Mutating an antibody Fv against a DUF551 protein

The target is a DUF551 domain-containing protein from Enterobacteriaceae.

Target sequence: PEAAGNSPVTPDGWISCSELMPDTKTAVLVAVEFGRKGDWRMKWATYIPGHPDANDGWIIPGASWKPSHWMPLPEPPL

Starting Fv, numbered sequentially along each chain: VH: QVQLVQSGAEVKKPGASVKVSCKAFGYTFTEKVMHWVRQAPGQGLEWVGWILPRLGYTRYAQKFQGRVTMTRDTSISTAYMELSRLRSDDTAVYYCARVVSGINLDFASWGQGTMVTVSS VL: DIQMTQSPSSVSASVGDRVTIACQASQYISNYRNWYQQRPGKAPQLLIYAASKLASGVPSRFSGSGSGTDFTLTINSLQPEDFATYYCQQTYDQKSTFGGGTKLEIK

In silico complex, binder last:
């Protein structure tokens, strides 16, 4: 019954942006591999297409790169 | 080339459940989100939800939350939609549809539809 | 949820006419709007995606336009094969909402 609504975070949890984009206005983790193999950069971000501060729809504090993958943020502490 | 083949028509009584299948051909099933859309006779299109087949993540329209379950079996490239506690107003054709891109939910490939009839 | 109001619910037109179908979203949806054609007894087919881009194989007489919350599908020089029902769709919130449909009858 883990699929009874919004999907939970799983250990396999990265989603390609070519598969599915996250809900708009929802904070997520994002990732992209830079030019060197294994050089993954990760940040939190919000997807808000059409926002004037967005790069290709993304607002990433402190960064301007385009994510290739995202995953849901973990549930907050109790 | 892309083909989505759905299971056959179902007749159900109120209170029962129905499970519709959608088998994918012509693309890598795990790479694309699968959506379910229904259409009551003479009515418009109504989105039910989606499943990401690779990870099993789902999202459902609010009106179906708690009654719908979407699953898949990646070994046979098949998605499933199960709707429980059926009512007469669940009578509809149920379609599976595949997106072309993850950025827009542009349903370029559709199954043939499965008629589900709920009657006393 | 984002509501989609589509008008008119039906229209009769002659071959060669220009037909415009309107859709209004209850909030800003950027270019996350598509149009579908559904012929009787068939599954819907994608016509327009990302607001104005023609899907593969769609004739150039179809176009999508608009801004803000108001947008349209236009068919220039209506053809007999355009008899169908048309639906708008928003996809901005990664959920889908369809308009109520417009039945186009050719007279």
């Amino acid at each position: 019954p883990e699929a009874a609504g919004n999907s939970p975070v799983t250990p396999d949890g990265w989603i390609s942006c070519s598969e599915l984009m996250p809900d708009t206005k929802t904070a997520v983790l994002v990732a992209v591999e830079f030019g060197r193999k294994g050089d993954w950069r990760m940040k939190w971000a919000t997807y808000i297409p059409g926002h004037p501060d967005a790069n290709d729809g993304w607002i990433i504090p402190g960064a301007s790169w385009k994510p290739s993958h995202w995953m849901p943020l973990p549930e907050p502490p109790l | 080339q892309v083909q989505l083949v759905q299971s056959g028509a179902e007749v159900k009584k109120p209170g029962a459940s129905v499970k519709v299948s959608c088998k994918a051909f012509g693309y890598t099933f795990t790479e694309k989100v699968m959506h379910w859309v229904r259409q009551a006779p003479g009515q418009g299109l109504e989105w039910v939800g989606w499943i990401l087949p690779r990870l099993g993540y789902t999202r459902y329209a609010q009106k179906f939350q708690g009654r719908v379950t979407m699953t898949r079996d990646t070994s046979i490239s098949t998605a499933y939609m199960e709707l429980s506690r059926l009512r007469s107003d669940d009578t509809a054709v149920y379609y599976c549809a595949r997106v072309v891109s993850g950025i827009n939910l542009d349903f370029a490939s559709w199954g043939q539809g499965t008629m589900v009839t709920v009657s006393s | 949820d984002i509501q989609m109001t589509q008008s008119p619910s039906s229209v009769s037109a002659s071959v060669g006419d220009r037909v415009t179908i309107a859709c209004q979203a209850s909030q800003y949806i950027s270019n996350y709007r598509n149009w579908y054609q559904q012929r009787p007894g068939k599954a819907p087919q994608l016509l327009i995606y990302a607001a104005s881009k023609l899907a593969s194989g769609v004739p150039s007489r179809f176009s999508g336009s608009g801004s803000g919350t108001d947008f349209t599908l236009t068919i220039n020089s209506l053809q007999p094969e355009d008899f169908a029902t048309y639906y708008c769709q928003q996809t901005y919130d990664q959920k889908s909402t369809f308009g109520g449909g417009t039945k186009l009858e050719i007279k």

All structures and binding effects here are computed predictions, and none has been tested experimentally.

The first variant combines heavy-chain K32R with light-chain K95R, and its predicted binding surpasses that of the starting design. Neither lysine has a steady contact with the target. Heavy-chain R32 just grazes target S18, light-chain R95 still has no partner, and light-chain D93 gains a hydrogen bond to target T24. The benefit may be indirect. Both mutations carry forward, making this the running best.

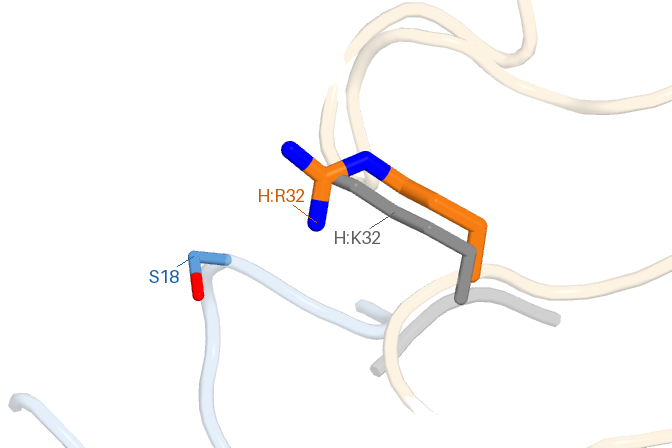
Heavy-chain K32R beside target S18, with the old side chain in gray, the new one in orange and the target in blue. Only one of the repeated predictions is pictured each time, with dashes for its possible hydrogen bonds; only those that persist from model to model count as bonds in the text.

Light-chain Y92W plus D93W against the running best: a large predicted advantage to the running best. Light-chain Y92 lies against target T24 and P49 and hydrogen-bonds to the P49 backbone, while its neighbor D93 bonds to T24. With the tryptophans, the Fv cannot be placed reliably on the target. Two bulky rings may be more than this loop can accommodate.

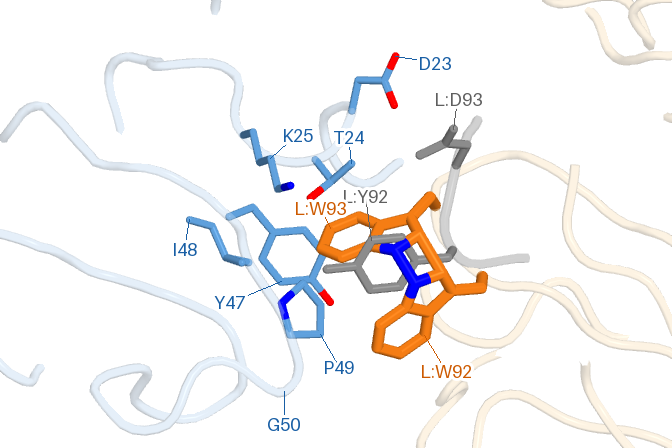
Light-chain Y92W and D93W with target D23 to K25 and Y47 to G50.

With heavy-chain L52F and Y57R, the binder is predicted to hold the target far less tightly. Both original residues rest on target I15, and the leucine also meets target E19. No dependable binding arrangement emerges for the variant. Added bulk and charge plausibly suit this hydrophobic spot poorly, though the two effects cannot be separated.

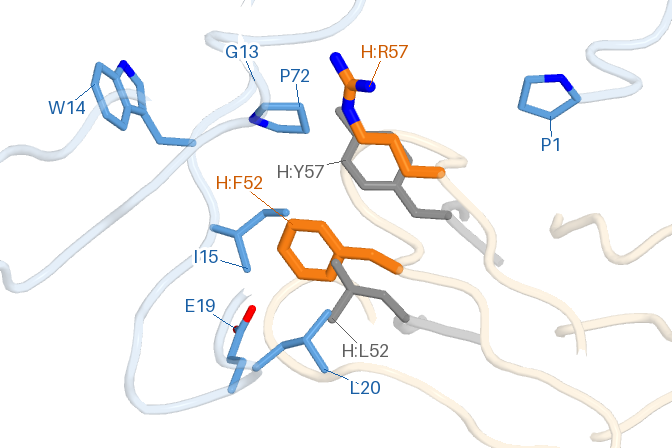
Heavy-chain L52F and Y57R near target I15, E19 and L20.

After heavy-chain V33L and light-chain D93N, the computed affinity is about the same. The leucine sits against target L20 as the valine does, while the asparagine gives up the hydrogen bond to target T24 and only brushes it and D23. Heavy-chain R59 also loses its salt bridge to target D23, and heavy-chain G102 its backbone bond to target S18. The contacts don't explain the tie, and neither mutation is kept.

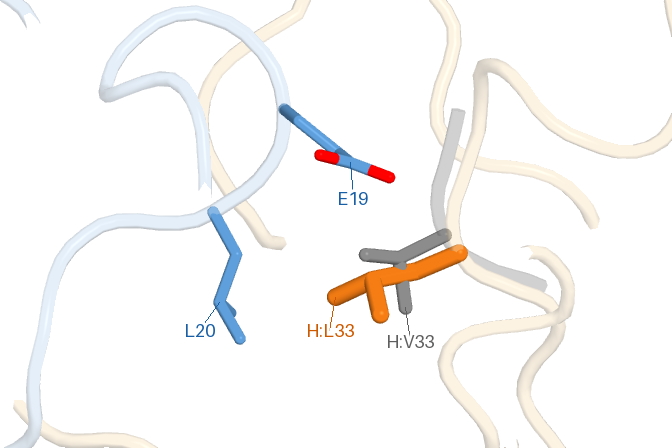
Heavy-chain V33L next to target E19 and L20.

Predicted binding by the heavy-chain I103K and D106Y variant surpasses that of the running best. The lysine keeps the isoleucine's contact with target M21 and adds a salt bridge to target D56, although it also comes near the target's positive K66. Heavy-chain position 106 has no steady contact before or after. Lysine's greasy stem and charged tip offer a likely explanation, but the tyrosine could help indirectly. Both carry forward.

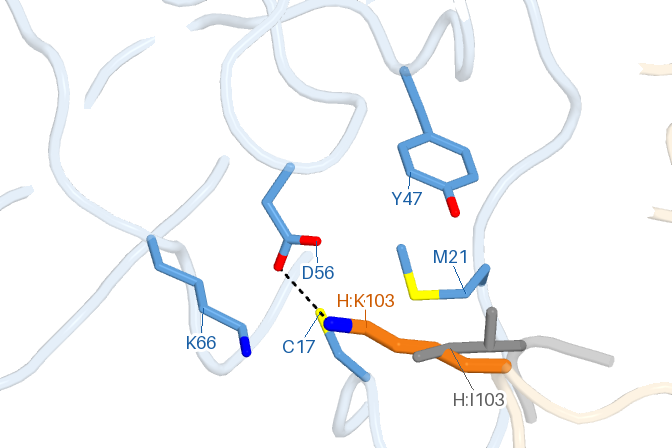
Heavy-chain I103K among target M21, D56 and K66.

Setting light-chain Y32F and Q94L against the running best, the prediction favors the running best. Phenylalanine stays on target P49 but lacks the hydroxyl that bonds to target Y47. Leucine still lies along target P22 and D23, but the glutamine's hydrogen bonds to the target's M21 backbone and to D23 disappear, as does the bond from light-chain D93 to target T24. Similar packing apparently cannot replace these polar contacts.

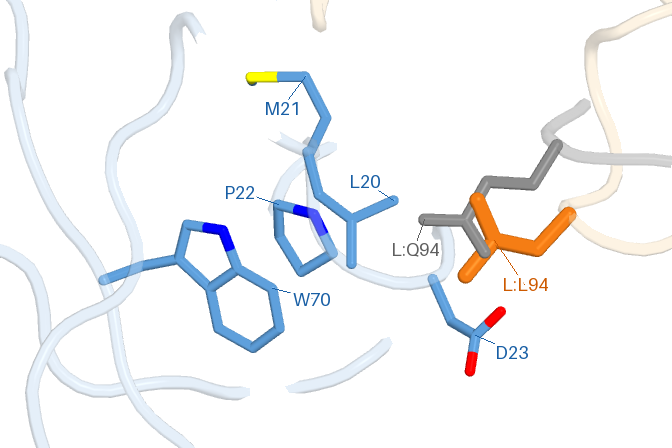
Light-chain Q94L with target L20 to D23 and W70.

With light-chain Y32M and Y92I, the modeled binder appears to bind less tightly. The two tyrosines both contact target P49, and they hydrogen-bond to target Y47 and the P49 backbone, respectively. Methionine hardly reaches the proline, isoleucine has no steady contact, and light-chain Y28 leaves target G50. New contacts at target L20, M21 and T24 don't seem to compensate. Proline often packs well against aromatic rings, which may be what is missing.

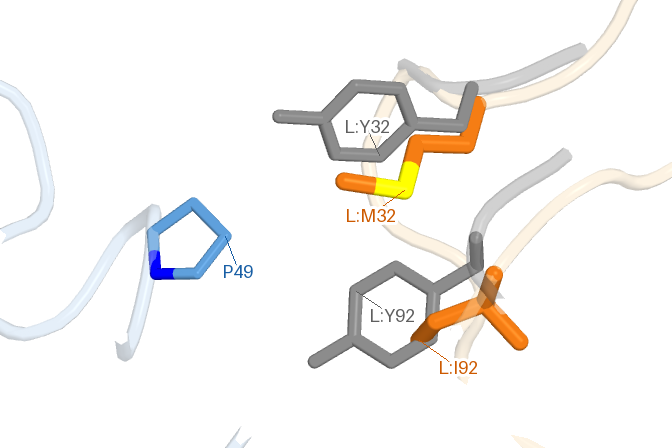
Light-chain Y32M and Y92I around target P49, with the old binder laid onto the new pose.

After heavy-chain L55F and K103L, the predicted affinity is lower. Phenylalanine extends a contact with target I15 to D12 and W14, but heavy-chain R54 loses its hydrogen bond to the W14 backbone. The new leucine keeps the contact with target M21 and forfeits the salt bridge to target D56. The lost polar interactions probably outweigh the extra packing.

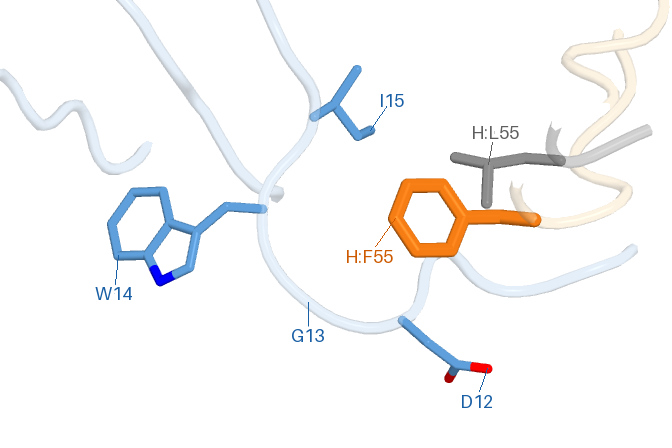
Heavy-chain L55F alongside target D12 to I15.

Computed binding by the variant with heavy-chain R32Q and light-chain Y92V trails far behind the running best. The arginine only skims target S18, whereas the tyrosine spans target T24 and P49, a reach valine is unlikely to match. That makes Y92V the likelier cause, but the variant's placement is too uncertain to check.

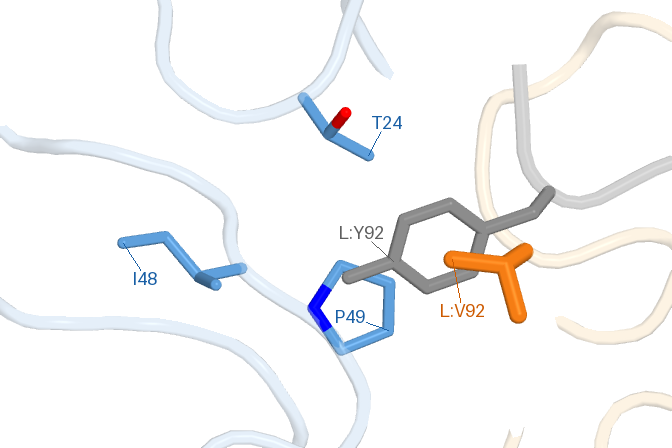
Light-chain Y92V with target T24, I48 and P49.

Light-chain Y32F plus D93N against the running best: predicted advantage to the variant. Phenylalanine again keeps target P49 and drops the bond to target Y47. Asparagine loses the bond to target T24 and makes only glancing contact, but it removes a negative charge from beside target D23. Relief of that repulsion may help, although D93N only tied when paired with heavy-chain V33L. Both mutations carry forward, and the earlier loss with light-chain Y32F and Q94L now points more toward Q94L.

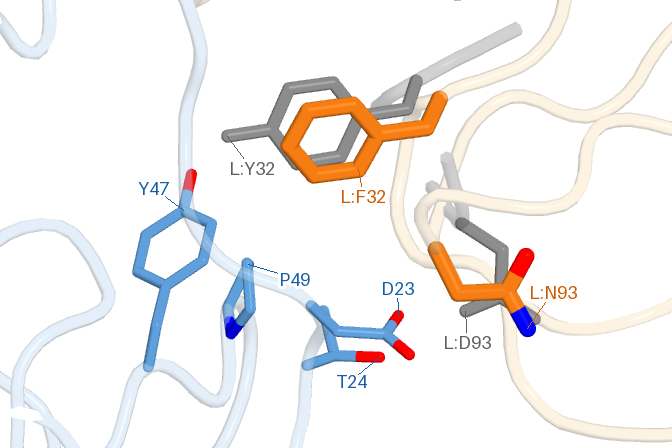
Light-chain Y32F and D93N with target D23, T24, Y47 and P49.

With heavy-chain L55Y and light-chain F32L, the binder is expected to bind less tightly. The tyrosine keeps the contact with target I15 and bonds to the target's W14 backbone, and the leucine still meets target P49. However, the Fv shifts, heavy-chain R54 loses its own bond to W14, and heavy-chain L52 leaves target E19. Both rings tried at heavy-chain 55 coincide with losing that R54 bond, which suggests crowding.

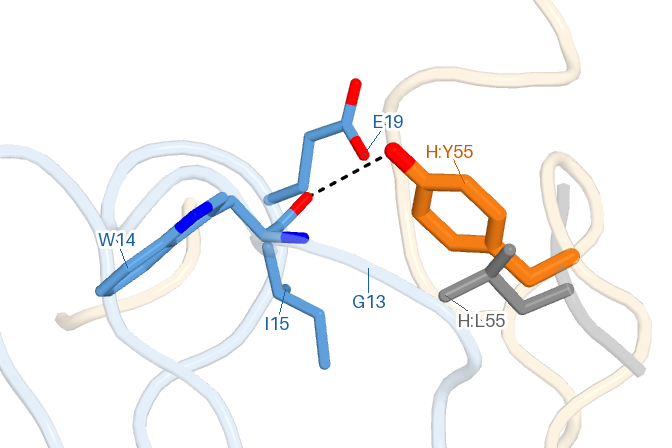
Heavy-chain L55Y near target G13, W14, I15 and E19.

After heavy-chain V33I and Y57R, the modeled affinity is far lower. Isoleucine preserves the contact with target L20, but where the tyrosine rests on target I15, arginine merely grazes it and W70. Heavy-chain L52 comes off target I15 and L20, and light-chain Y92 loses its bond to target P49. Despite new hydrogen bonds to target M21 and T24, loosening the hydrophobic patch looks costly, consistent with the earlier Y57R variant.

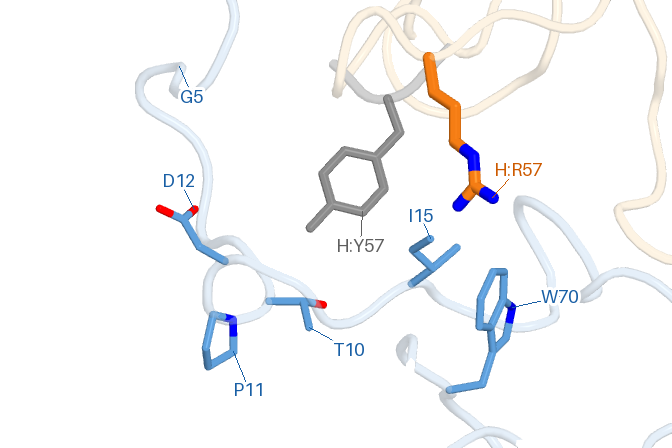
Heavy-chain Y57R with target T10 to D12, I15 and W70.

Predicted binding with heavy-chain R54F and light-chain Q94T falls far short of the running best. The arginine bonds to the target's W14 backbone and forms a salt bridge with target E19, neither of which a phenylalanine side chain can do. Threonine may be too short to copy the glutamine's bond to the target's M21 backbone. The variant yields no trustworthy complex, and either mutation could be responsible.

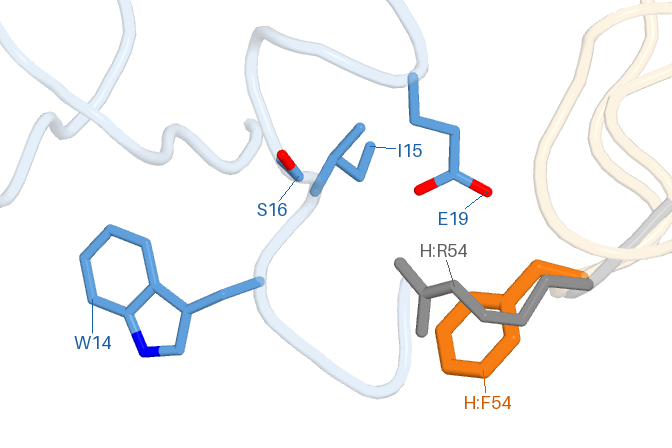
Heavy-chain R54F by target W14 to S16 and E19, with the variant laid onto the earlier design's pose.

Heavy-chain E31N plus K103R against the running best: a predicted tie. Heavy-chain position 31 stays at the fringe, brushing target E19 and now S18. Arginine does the lysine's job at target M21 and D56 and adds a bond to the D56 backbone, while heavy-chain L52 loses touch with target L20. Either long, positive side chain seems to serve. The running best is unchanged.

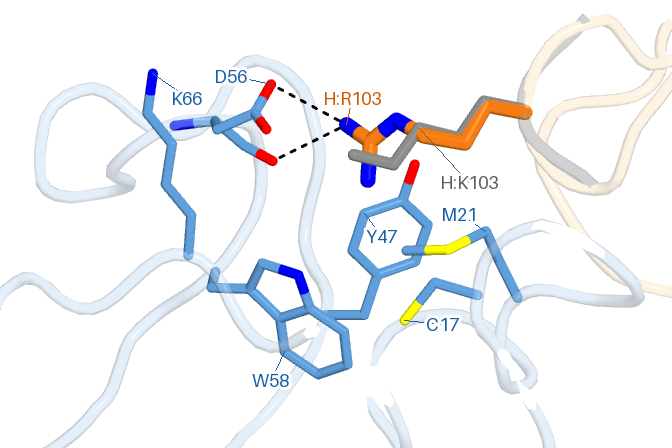
Heavy-chain K103R among target M21, D56 and K66.

With heavy-chain L105P and light-chain N93R, the binder is predicted to bind more tightly. Where the asparagine scarcely reaches the target, arginine forms a salt bridge with target D23 and a hydrogen bond to T24. The backbone of light-chain Y92 also gains a bond to T24, though heavy-chain L55 leaves target I15. Charge pairing is a plausible reason for the gain. Heavy-chain position 105 has no steady contact either way, but proline could help by shaping its loop. Both mutations carry forward.

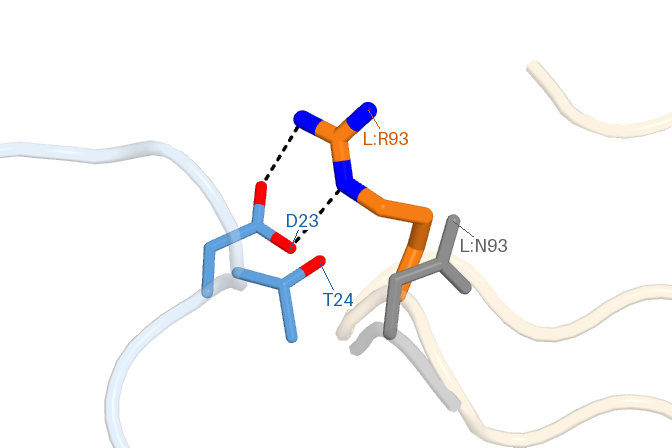
Light-chain N93R beside target D23 and T24.

After light-chain Y92R and Q94L, the computed affinity is far lower. Together, the tyrosine and glutamine hold target M21 to T24 and P49 through packing and hydrogen bonds. Without them the Fv finds no well-defined position, perhaps because its grip on two target loops weakens at once.

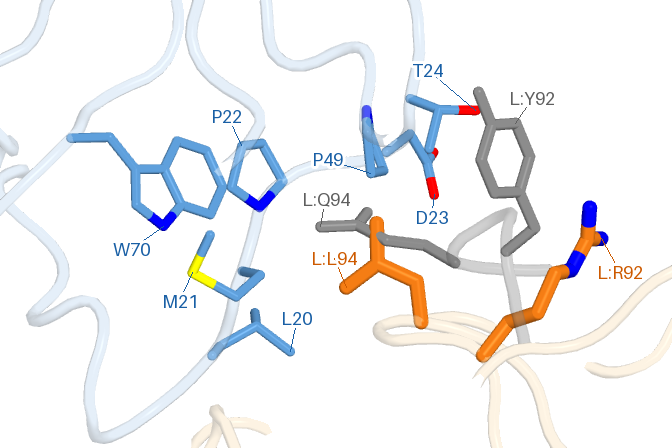
Light-chain Y92R and Q94L with target L20 to T24 and P49.

Modeled binding by the light-chain Y92N and R93Q variant trails that of the running best. Asparagine bonds to target T24 but gives up the tyrosine's hold on target P49. Glutamine only grazes target D23, losing the arginine's salt bridge and hydrogen bond. The Fv shifts, gaining contacts at target V9, E19 and L20 while losing others at I15, P22 and G50. The missing ring and charge probably both matter.

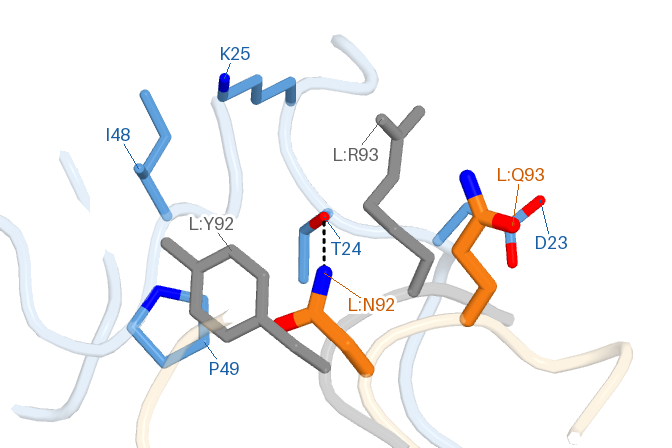
Light-chain Y92N and R93Q with target D23 to K25, I48 and P49.

The best design overall carries heavy-chain K32R, I103K, L105P and D106Y, with light-chain Y32F, D93R (by way of asparagine) and K95R. Its predicted binding is far better than that of the start, and its interface is modeled with moderate confidence.

Final Fv: VH: QVQLVQSGAEVKKPGASVKVSCKAFGYTFTERVMHWVRQAPGQGLEWVGWILPRLGYTRYAQKFQGRVTMTRDTSISTAYMELSRLRSDDTAVYYCARVVSGKNPYFASWGQGTMVTVSS VL: DIQMTQSPSSVSASVGDRVTIACQASQYISNFRNWYQQRPGKAPQLLIYAASKLASGVPSRFSGSGSGTDFTLTINSLQPEDFATYYCQQTYRQRSTFGGGTKLEIK

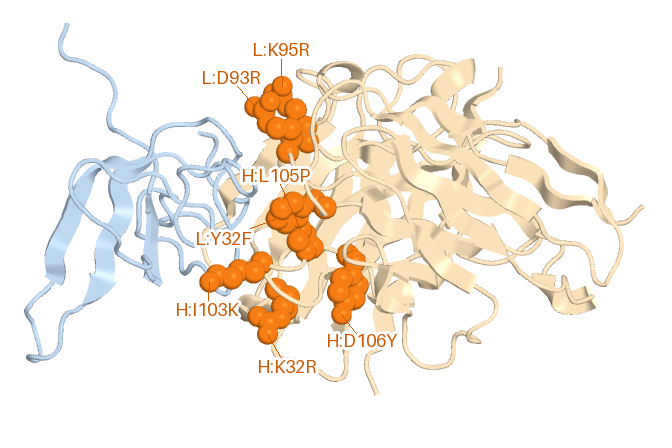
The final complex, with the target in pale blue, the binder in pale orange and the side chains that differ from the start as orange spheres.

Because every variant changes two residues, the lessons for single positions are inferences. On the heavy chain, the predictions favor hydrophobic cover for target I15 and L20, supplied by V33, W50, L52 and Y57. They also favor positive side chains facing the target's acids: heavy-chain R54 at E19, and heavy-chain R59 and light-chain R93 at D23. Heavy-chain 103 suits lysine or arginine, which lie on target M21 and can reach D56, although that salt bridge is not seen in the final model.

On the light chain, the predictions favor aromatic rings against target P49: tyrosine at 92, and a ring at 32 whose hydroxyl seems dispensable. Glutamine at light-chain 94 supplies a hydrogen bond to the target's M21 backbone. They argue against replacing light-chain Y92 or Q94, since every variant that does so fares worse, and against arginine at heavy-chain 57, aromatic rings at heavy-chain 54 or 55, and a negative charge beside target D23.